Interviewer: The target is ABC-three component system middle component 2 from Clostridium, possibly just one domain of it.

Its sequence is: MNSIFNSPFEVSLRVLLILENSNGLLYSSDMLAAIDFMAVYGQDFGISDNNMHGNNLFKYSEFATRRELTKEATRNLVLKDLISVDCGQNGFTYTITTIGIQYCSSLKSDYANCYREMVTKVLNYIEDMSEKKVLNLINEHSIRSLRKGGN

The starting design, a 91-residue minibinder, is: SDKEFEEILKEVEEIFKVVGQLEKKYKKEKDPFMKEFIIDIMELALFELEIRIEKLEKLSDDDDDDEDVVDKAYMEFYEMAKAVEQKAKEN

Structure prediction before any mutation:
Amino acid sequence: MNSIFNSPFEVSLRVLLILENSNGLLYSSDMLAAIDFMAVYGQDFGISDNNMHGNNLFKYSEFATRRELTKEATRNLVLKDLISVDCGQNGFTYTITTIGIQYCSSLKSDYANCYREMVTKVLNYIEDMSEKKVLNLINEHSIRSLRKGGN
Amino acid sequence: SDKEFEEILKEVEEIFKVVGQLEKKYKKEKDPFMKEFIIDIMELALFELEIRIEKLEKLSDDDDDDEDVVDKAYMEFYEMAKAVEQKAKEN
């Protein structure tokens, strides 16, 4: 596993870019982790011709770790006032602040632009799906991956 | 407080370690696309580092030993920021 792709700063950068594209919609940290996973591995879901980080045989086993990193990323981004948190009956959801949008305007790398494009595709793909349905979709792909790998 | 200062200093030291790790990965990376991503990550880590050093500075409150720690942290931060800026220009 490439440690660069699992660092909290890496995940923070990608979460910020997801929320830049969300048009003010509120997402939980689990939904953010799911969107990120589908954006990076869009080929697995039929959204893209290739996976941004290549083909990682252990990607589905790493999803639980990515959910935890995403929780840490959202906490750090809130502390930096790059995103804000809403606390409702269903838990915490997040949206980008004006400061966060301004920070994202400085992110002009080919990677950042590619990731923005993947987020747009993912958001269109899941447009009518609940968080539960999105997480179930990832779990279904995880089960298929285990069957293909055998034991 | 002395506890708060030490806690933030520990966070500062951890971020310095992360940036050092990212610099090593940058040197080994052959793909310019991935090199740009590593630069973006280092820049965000430096942003978070600067915020924490500013907090240490406020907590130092004319304590000579604490001010020396803050000065050293700013010097190291400046050196890292300059190195990252140079990598961005080269890539």

How does it sit?

Designer: Mostly on its second helix. At one end, binder F33 nestles against target M52, D110, Y111 and C114. In the middle, binder I41, L44 and A45 gather around target F9, joined by I15 and V18 from helix 1. Farther along, binder F47 rests on target L82 and Y103, and binder E48 forms a salt bridge with target K80. These structures, and every binding change we discuss, are computed rather than measured.

Interviewer: Is L22K/E36L a favourable change for binding?

Designer: No, it is predicted to be unfavourable. Binder L22, in helix 1, has no consistent target contact, while E36, in helix 2, lies against target S109 and D110 and hydrogen-bonds to the D110 backbone. Leucine removes a clash of negative charges there, but its side chain cannot hydrogen-bond. The mutant has no reliable placement on the target, and either mutation could be responsible.

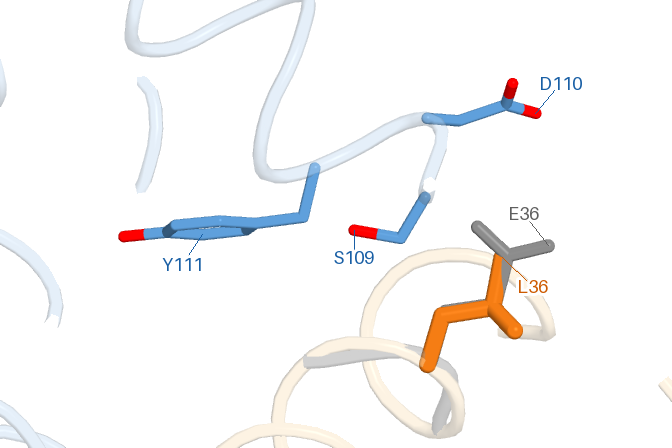
E36L, laid onto the earlier design's pose near target S109, D110 and Y111, with the old side chain gray, the new one orange and target residues blue. Dashes in these pictures mark polar contacts in a single prediction; the description keeps to bonds found in a majority of the models.

Interviewer: Does L22M/I38A change the stability of the association?

Designer: Yes, the modelled association becomes less stable. Neither binder residue touches the target steadily, and the mutant's pose is uncertain, so contacts don't explain this. Shrinking I38 in helix 2 might loosen the binder's own packing, but that is a guess.

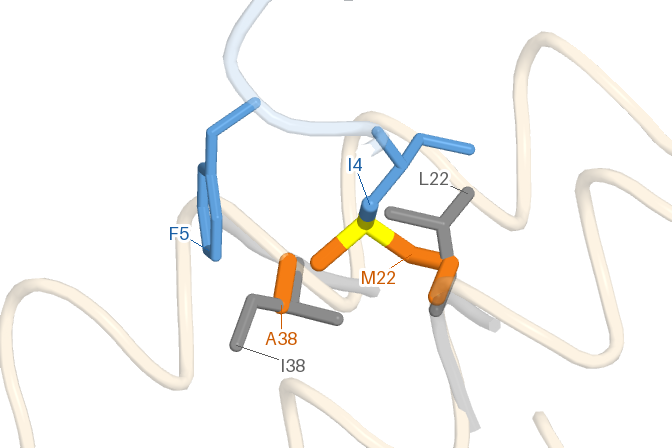
L22M/I38A, with target I4 and F5.

Interviewer: Would you call F33N/A45G a stronger or weaker binder?

Designer: Weaker, in the prediction, and with no dependable pose. Asparagine gives up the ring that binder F33 sets against target M52 and Y111. Glycine removes the methyl group that A45 puts against target F9, and tends to destabilize helices. Both are plausible costs, which this mutant can't separate.

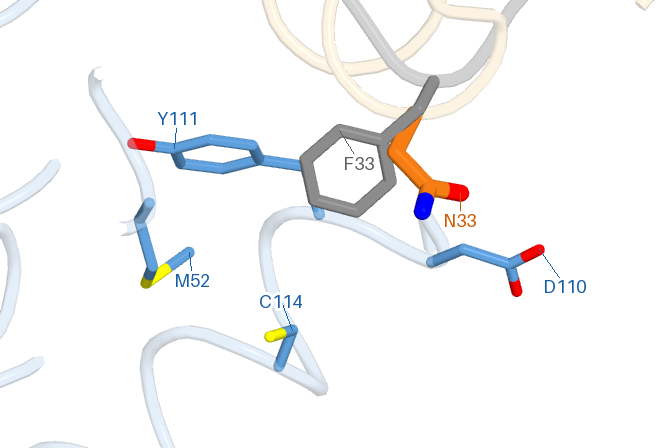
F33N, with target M52, D110, Y111 and C114.

Interviewer: With E43F, does the binder hold onto the target any differently?

Designer: Yes, it is expected to lose hold. Binder E43, in helix 2, only grazes target Y103. A phenylalanine could in principle stack against that tyrosine, but no convincing complex emerges. So faint an original contact does little to explain the loss.

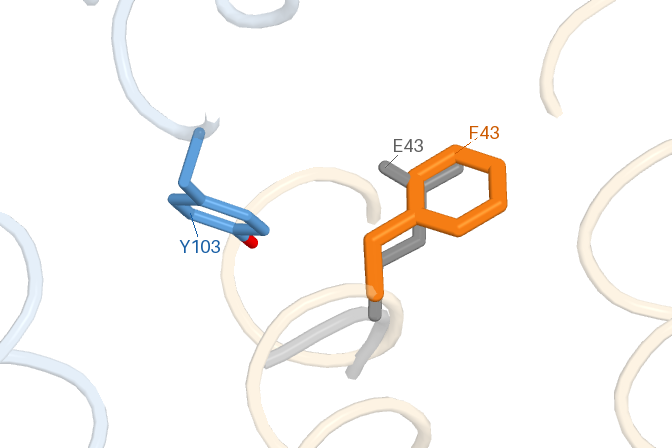
E43F, with target Y103.

Interviewer: Is E36D/D40Y something I'd regret ordering, binding-wise?

Designer: Probably, since predicted binding gets worse. Binder E36 hydrogen-bonds to the backbone of target D110, and binder D40 to target S109. Shortening one and putting a bulky ring at the other may disrupt this polar attachment to the target's loop, though the mutant's placement is too uncertain to tell. The starting design remains the working design.

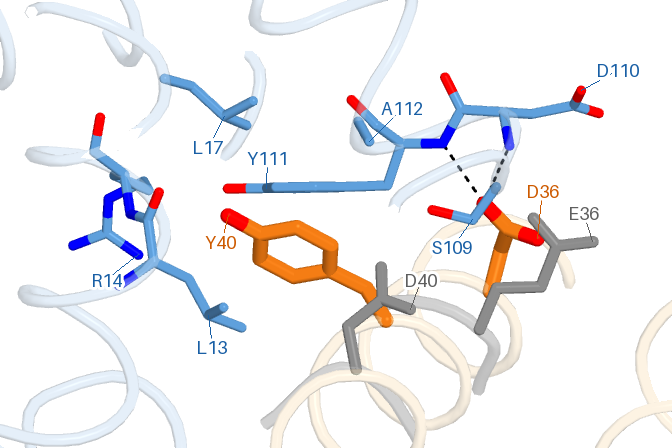
E36D/D40Y, with target residues including L13, S109, D110 and Y111.

Interviewer: Does F37K count as favourable?

Designer: Yes, it is predicted to be highly favourable. Binder F37, in helix 2, lies against target E10, L13 and Y111. Lysine keeps touching E10 and Y111 and adds a salt bridge to E10, while binder D40 picks up contact with L13. Lysine probably suits this mixed surface because its hydrocarbon stem can lie along the tyrosine while its charged tip meets the acid. This becomes the working design.

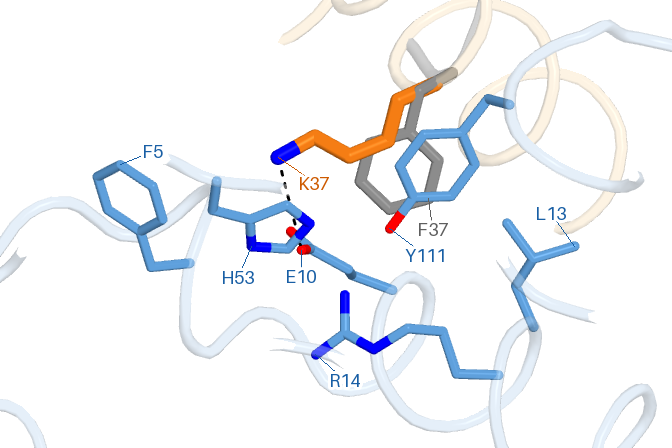
F37K, with target residues including E10, L13 and Y111.

Interviewer: Is the association more or less stable with I41L?

Designer: Much less stable, as modelled. Binder I41 sits mid-interface against target F9 and E10, and with leucine there is no trustworthy pose. The two side chains are equal in size and similarly hydrophobic, but isoleucine branches closer to the backbone. I infer that shape matters here.

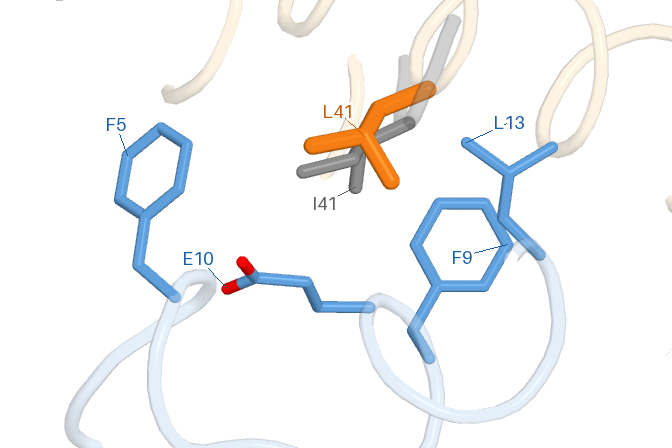
I41L, with target F5, F9, E10 and L13.

Interviewer: Does L44A give a stronger or weaker binder?

Designer: A far weaker one, by prediction. Binder L44 fits among target F9, S12, L13 and Y103, and its backbone hydrogen-bonds to Y103. The mutant finds no clear placement. Alanine could still offer that backbone bond, so the likelier cost is leaving a largely hydrophobic hollow unfilled.

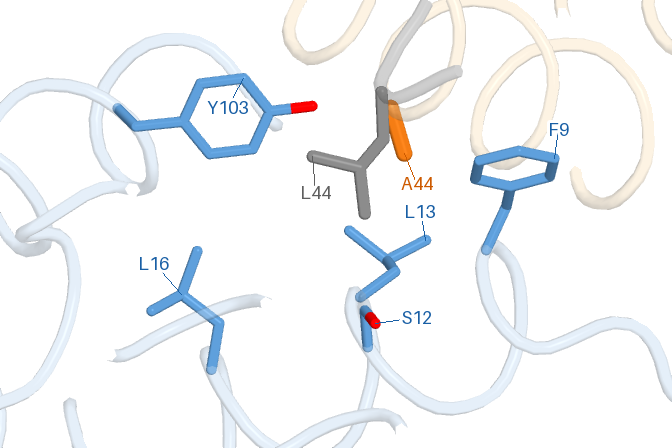
L44A, with target F9, S12, L13, L16 and Y103.

Interviewer: What happens to the binder's hold with K37F/E43R?

Designer: Its predicted hold drops sharply, and the pose becomes unreliable. Restoring phenylalanine at binder position 37 removes the salt bridge to target E10, while arginine reverses the charge at position 43, beside target Y103. The loss fits the earlier gain from lysine, but the arginine may contribute too.

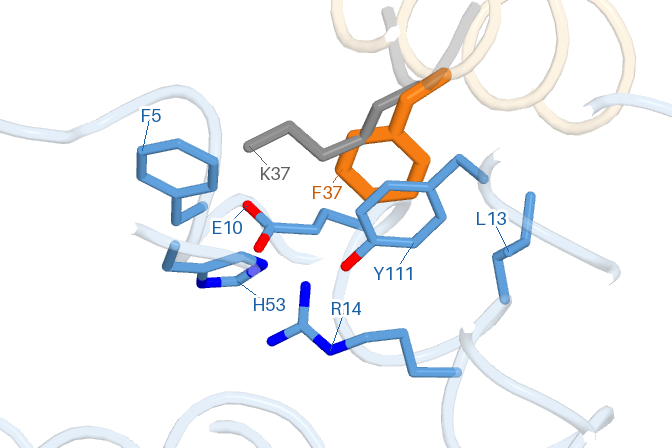
K37F, with target residues including E10, L13 and Y111.

Interviewer: Would I regret ordering F33R?

Designer: Probably, because computed binding gets much worse. Arginine might seem a partner for target D110, but binder F33 also touches target M52, Y111 and C114, and the mutant has no well-defined pose. With only this position changed, the result suggests that the patch prefers a nonpolar ring to a flexible, charged side chain.

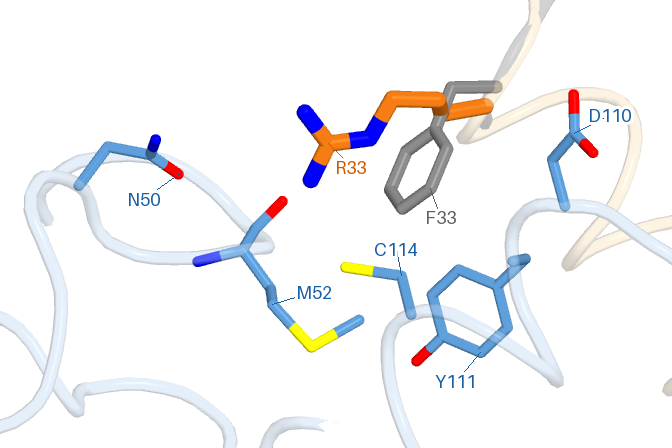
F33R, laid onto the earlier design's pose near target M52, D110, Y111 and C114.

Interviewer: How does I15V/E48Q rate, favourable or unfavourable?

Designer: Unfavourable, in the prediction. Binder V15 still touches target F9, and Q48 still touches target F9 and K80, but neutral glutamine cannot keep the salt bridge to K80. Binder F47 gains contact with K80, and binder R52 no longer crowds that lysine's charge, yet this evidently doesn't compensate. The lost bridge or the smaller valine could be the cause.

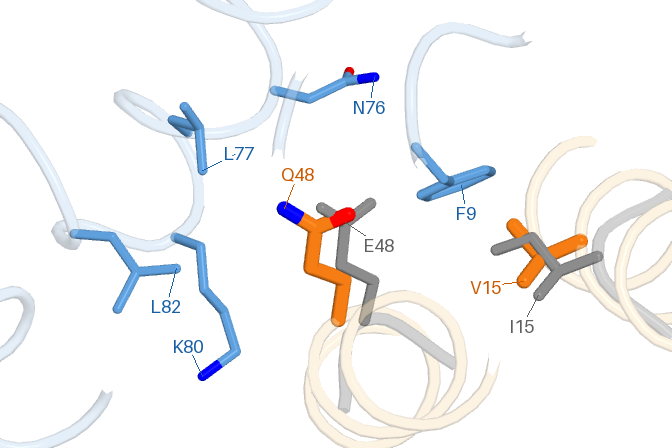
I15V/E48Q, with target residues including F9 and K80.

Interviewer: What does E43Y do to the stability of the association?

Designer: The computed association becomes far less stable. Tyrosine at binder position 43 only brushes target Y103, just as glutamate does, so the contacts give no reason. Every replacement so far at this position appears in a poorer mutant, which argues for keeping the glutamate.

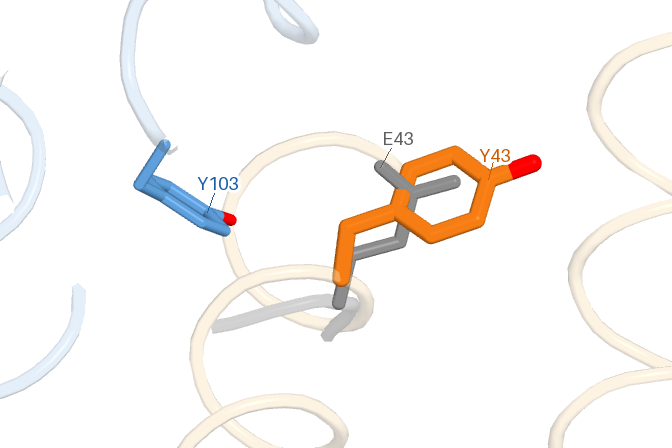
E43Y, with target Y103.

Interviewer: Stronger or weaker with K37Q/E48I?

Designer: Predicted to be much weaker. Binder Q37 touches target F5 and Y111 and hydrogen-bonds to E10 and Y111, while binder I48 stays against target F9 and K80. However, both salt bridges are gone, to E10 and to K80. Neutral contacts seem a poor substitute for those charge pairs, though I can't apportion the loss.

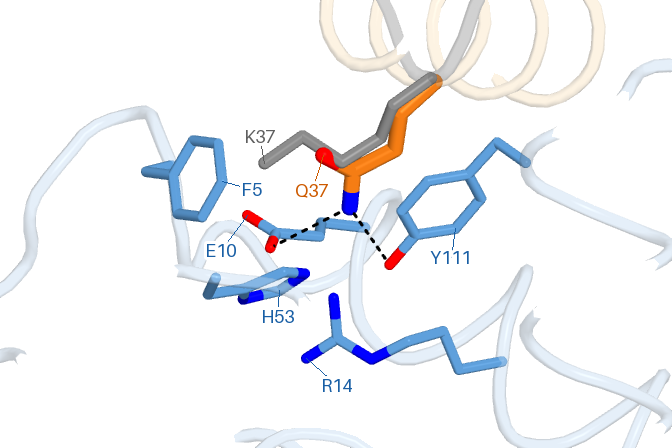
K37Q, with target residues including F5, E10 and Y111.

Interviewer: Does E11D/R52N alter how the binder holds on?

Designer: Yes, it is predicted to hold on far better. Binder R52, in helix 2, places a positive charge near target K80, whereas asparagine hydrogen-bonds to that lysine. Binder L44 also gains contact with target L16. Position 11, in helix 1, has no consistent target contact with either acid. Trading repulsion for a hydrogen bond is the natural explanation, but neither mutation appears alone. Both join F37K in the working design.

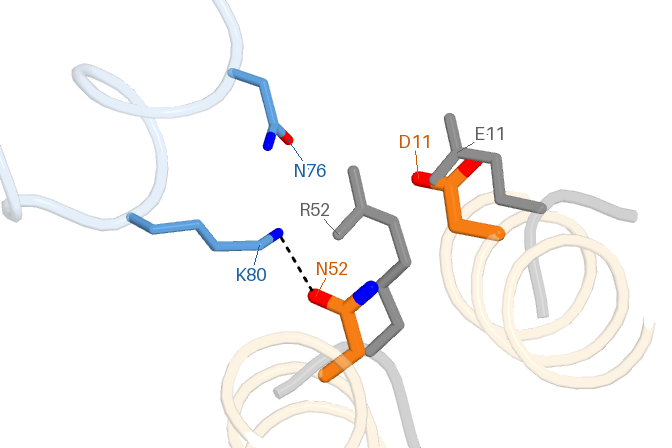
E11D/R52N, with target N76 and K80.

Interviewer: Binding-wise, is I51Q an order I'd regret?

Designer: Not really, as predicted binding is about unchanged. Binder I51, in helix 2, leans on target K80. Glutamine keeps that contact and adds a hydrogen bond to the K80 backbone. Perhaps the bond only repays the cost of taking a polar group out of water. The working design keeps isoleucine.

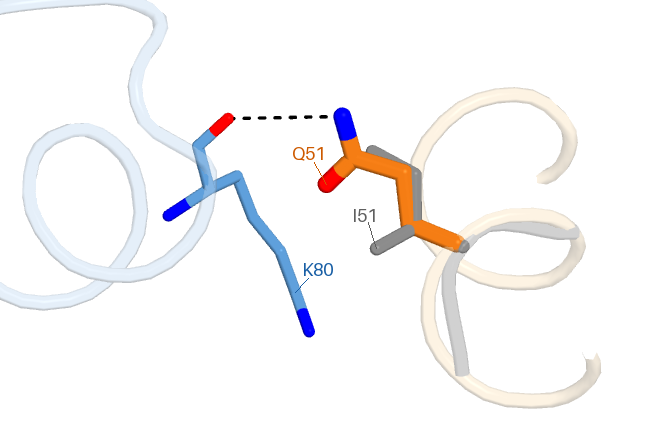
I51Q, with target K80.

Interviewer: Is Y74W favourable for binding?

Designer: It is predicted to be neutral. Binder position 74 lies in helix 3, and neither ring makes steady contact with the target, which fits the lack of effect. The tyrosine stays.

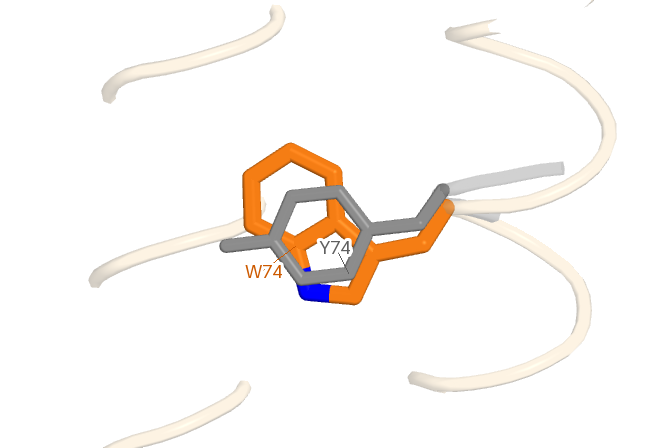
Y74W, with no target residue close enough to be drawn.

Interviewer: Does K25R/I41L shift the stability of the association?

Designer: Yes, it is modelled as far less stable. Binder K25, in helix 1, only skims target S3, whereas arginine lies against target F5. Binder L41 keeps target F9 and E10 and adds F5 and L13. Nearby, binder L44 gains target F9, F47 gains target I99, and the D40 backbone hydrogen-bonds to target Y103. But binder I15 and E48 lose F9, and L44 loses its backbone bond to Y103. Since I41L also fares badly alone, I suspect leucine disturbs the fit around F9, despite its new contacts. Neither mutation is kept.

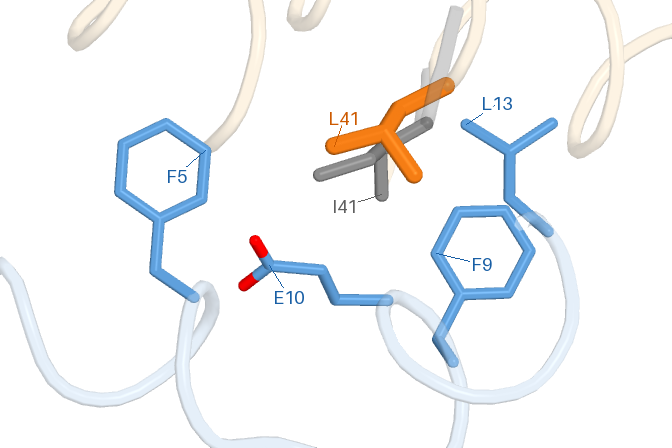
I41L, with target F5, F9, E10 and L13.

Interviewer: Which design comes out best overall?

Designer: The one carrying E11D/F37K/R52N. It is predicted to bind far better than the starting design, with a confidently modelled interface.

Its sequence is: SDKEFEEILKDVEEIFKVVGQLEKKYKKEKDPFMKEKIIDIMELALFELEINIEKLEKLSDDDDDDEDVVDKAYMEFYEMAKAVEQKAKEN

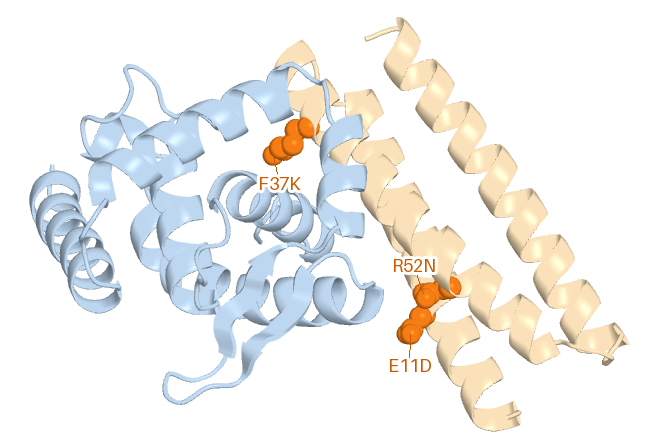
The whole final complex, with the target pale blue, the binder pale orange and the side chains that differ from the start as orange spheres.

Interviewer: So what does this target want from a binder?

Designer: The predictions favour a helix with well-fitted hydrophobic anchors. On the binder, that means F33 against target M52 and Y111, isoleucine at 41 against target F9, and leucine at 44 among target L13, L16 and Y103. Binder I15, V18 and A45 also surround target F9, and F47 covers target L82 and Y103, although none of these is changed on its own.

Around those anchors, the predictions favour matching the target's charges. The clearest case is lysine at binder position 37, facing target E10. Near target K80, the best design has a neutral hydrogen-bonding asparagine at 52 and retains E48, though the E48 salt bridge is absent from the final model. Binder E36 and D40 supply hydrogen bonds around target S109 and D110. Support for these polar positions other than 37 comes from paired mutations, so it is less certain.

The predictions argue against shrinking L44, putting arginine at 33, swapping I41 for leucine or placing an aromatic ring at 43, and probably against positive charge at 52. Glutamine at 51 and tryptophan at 74 are tolerated, but bring no predicted gain in binding.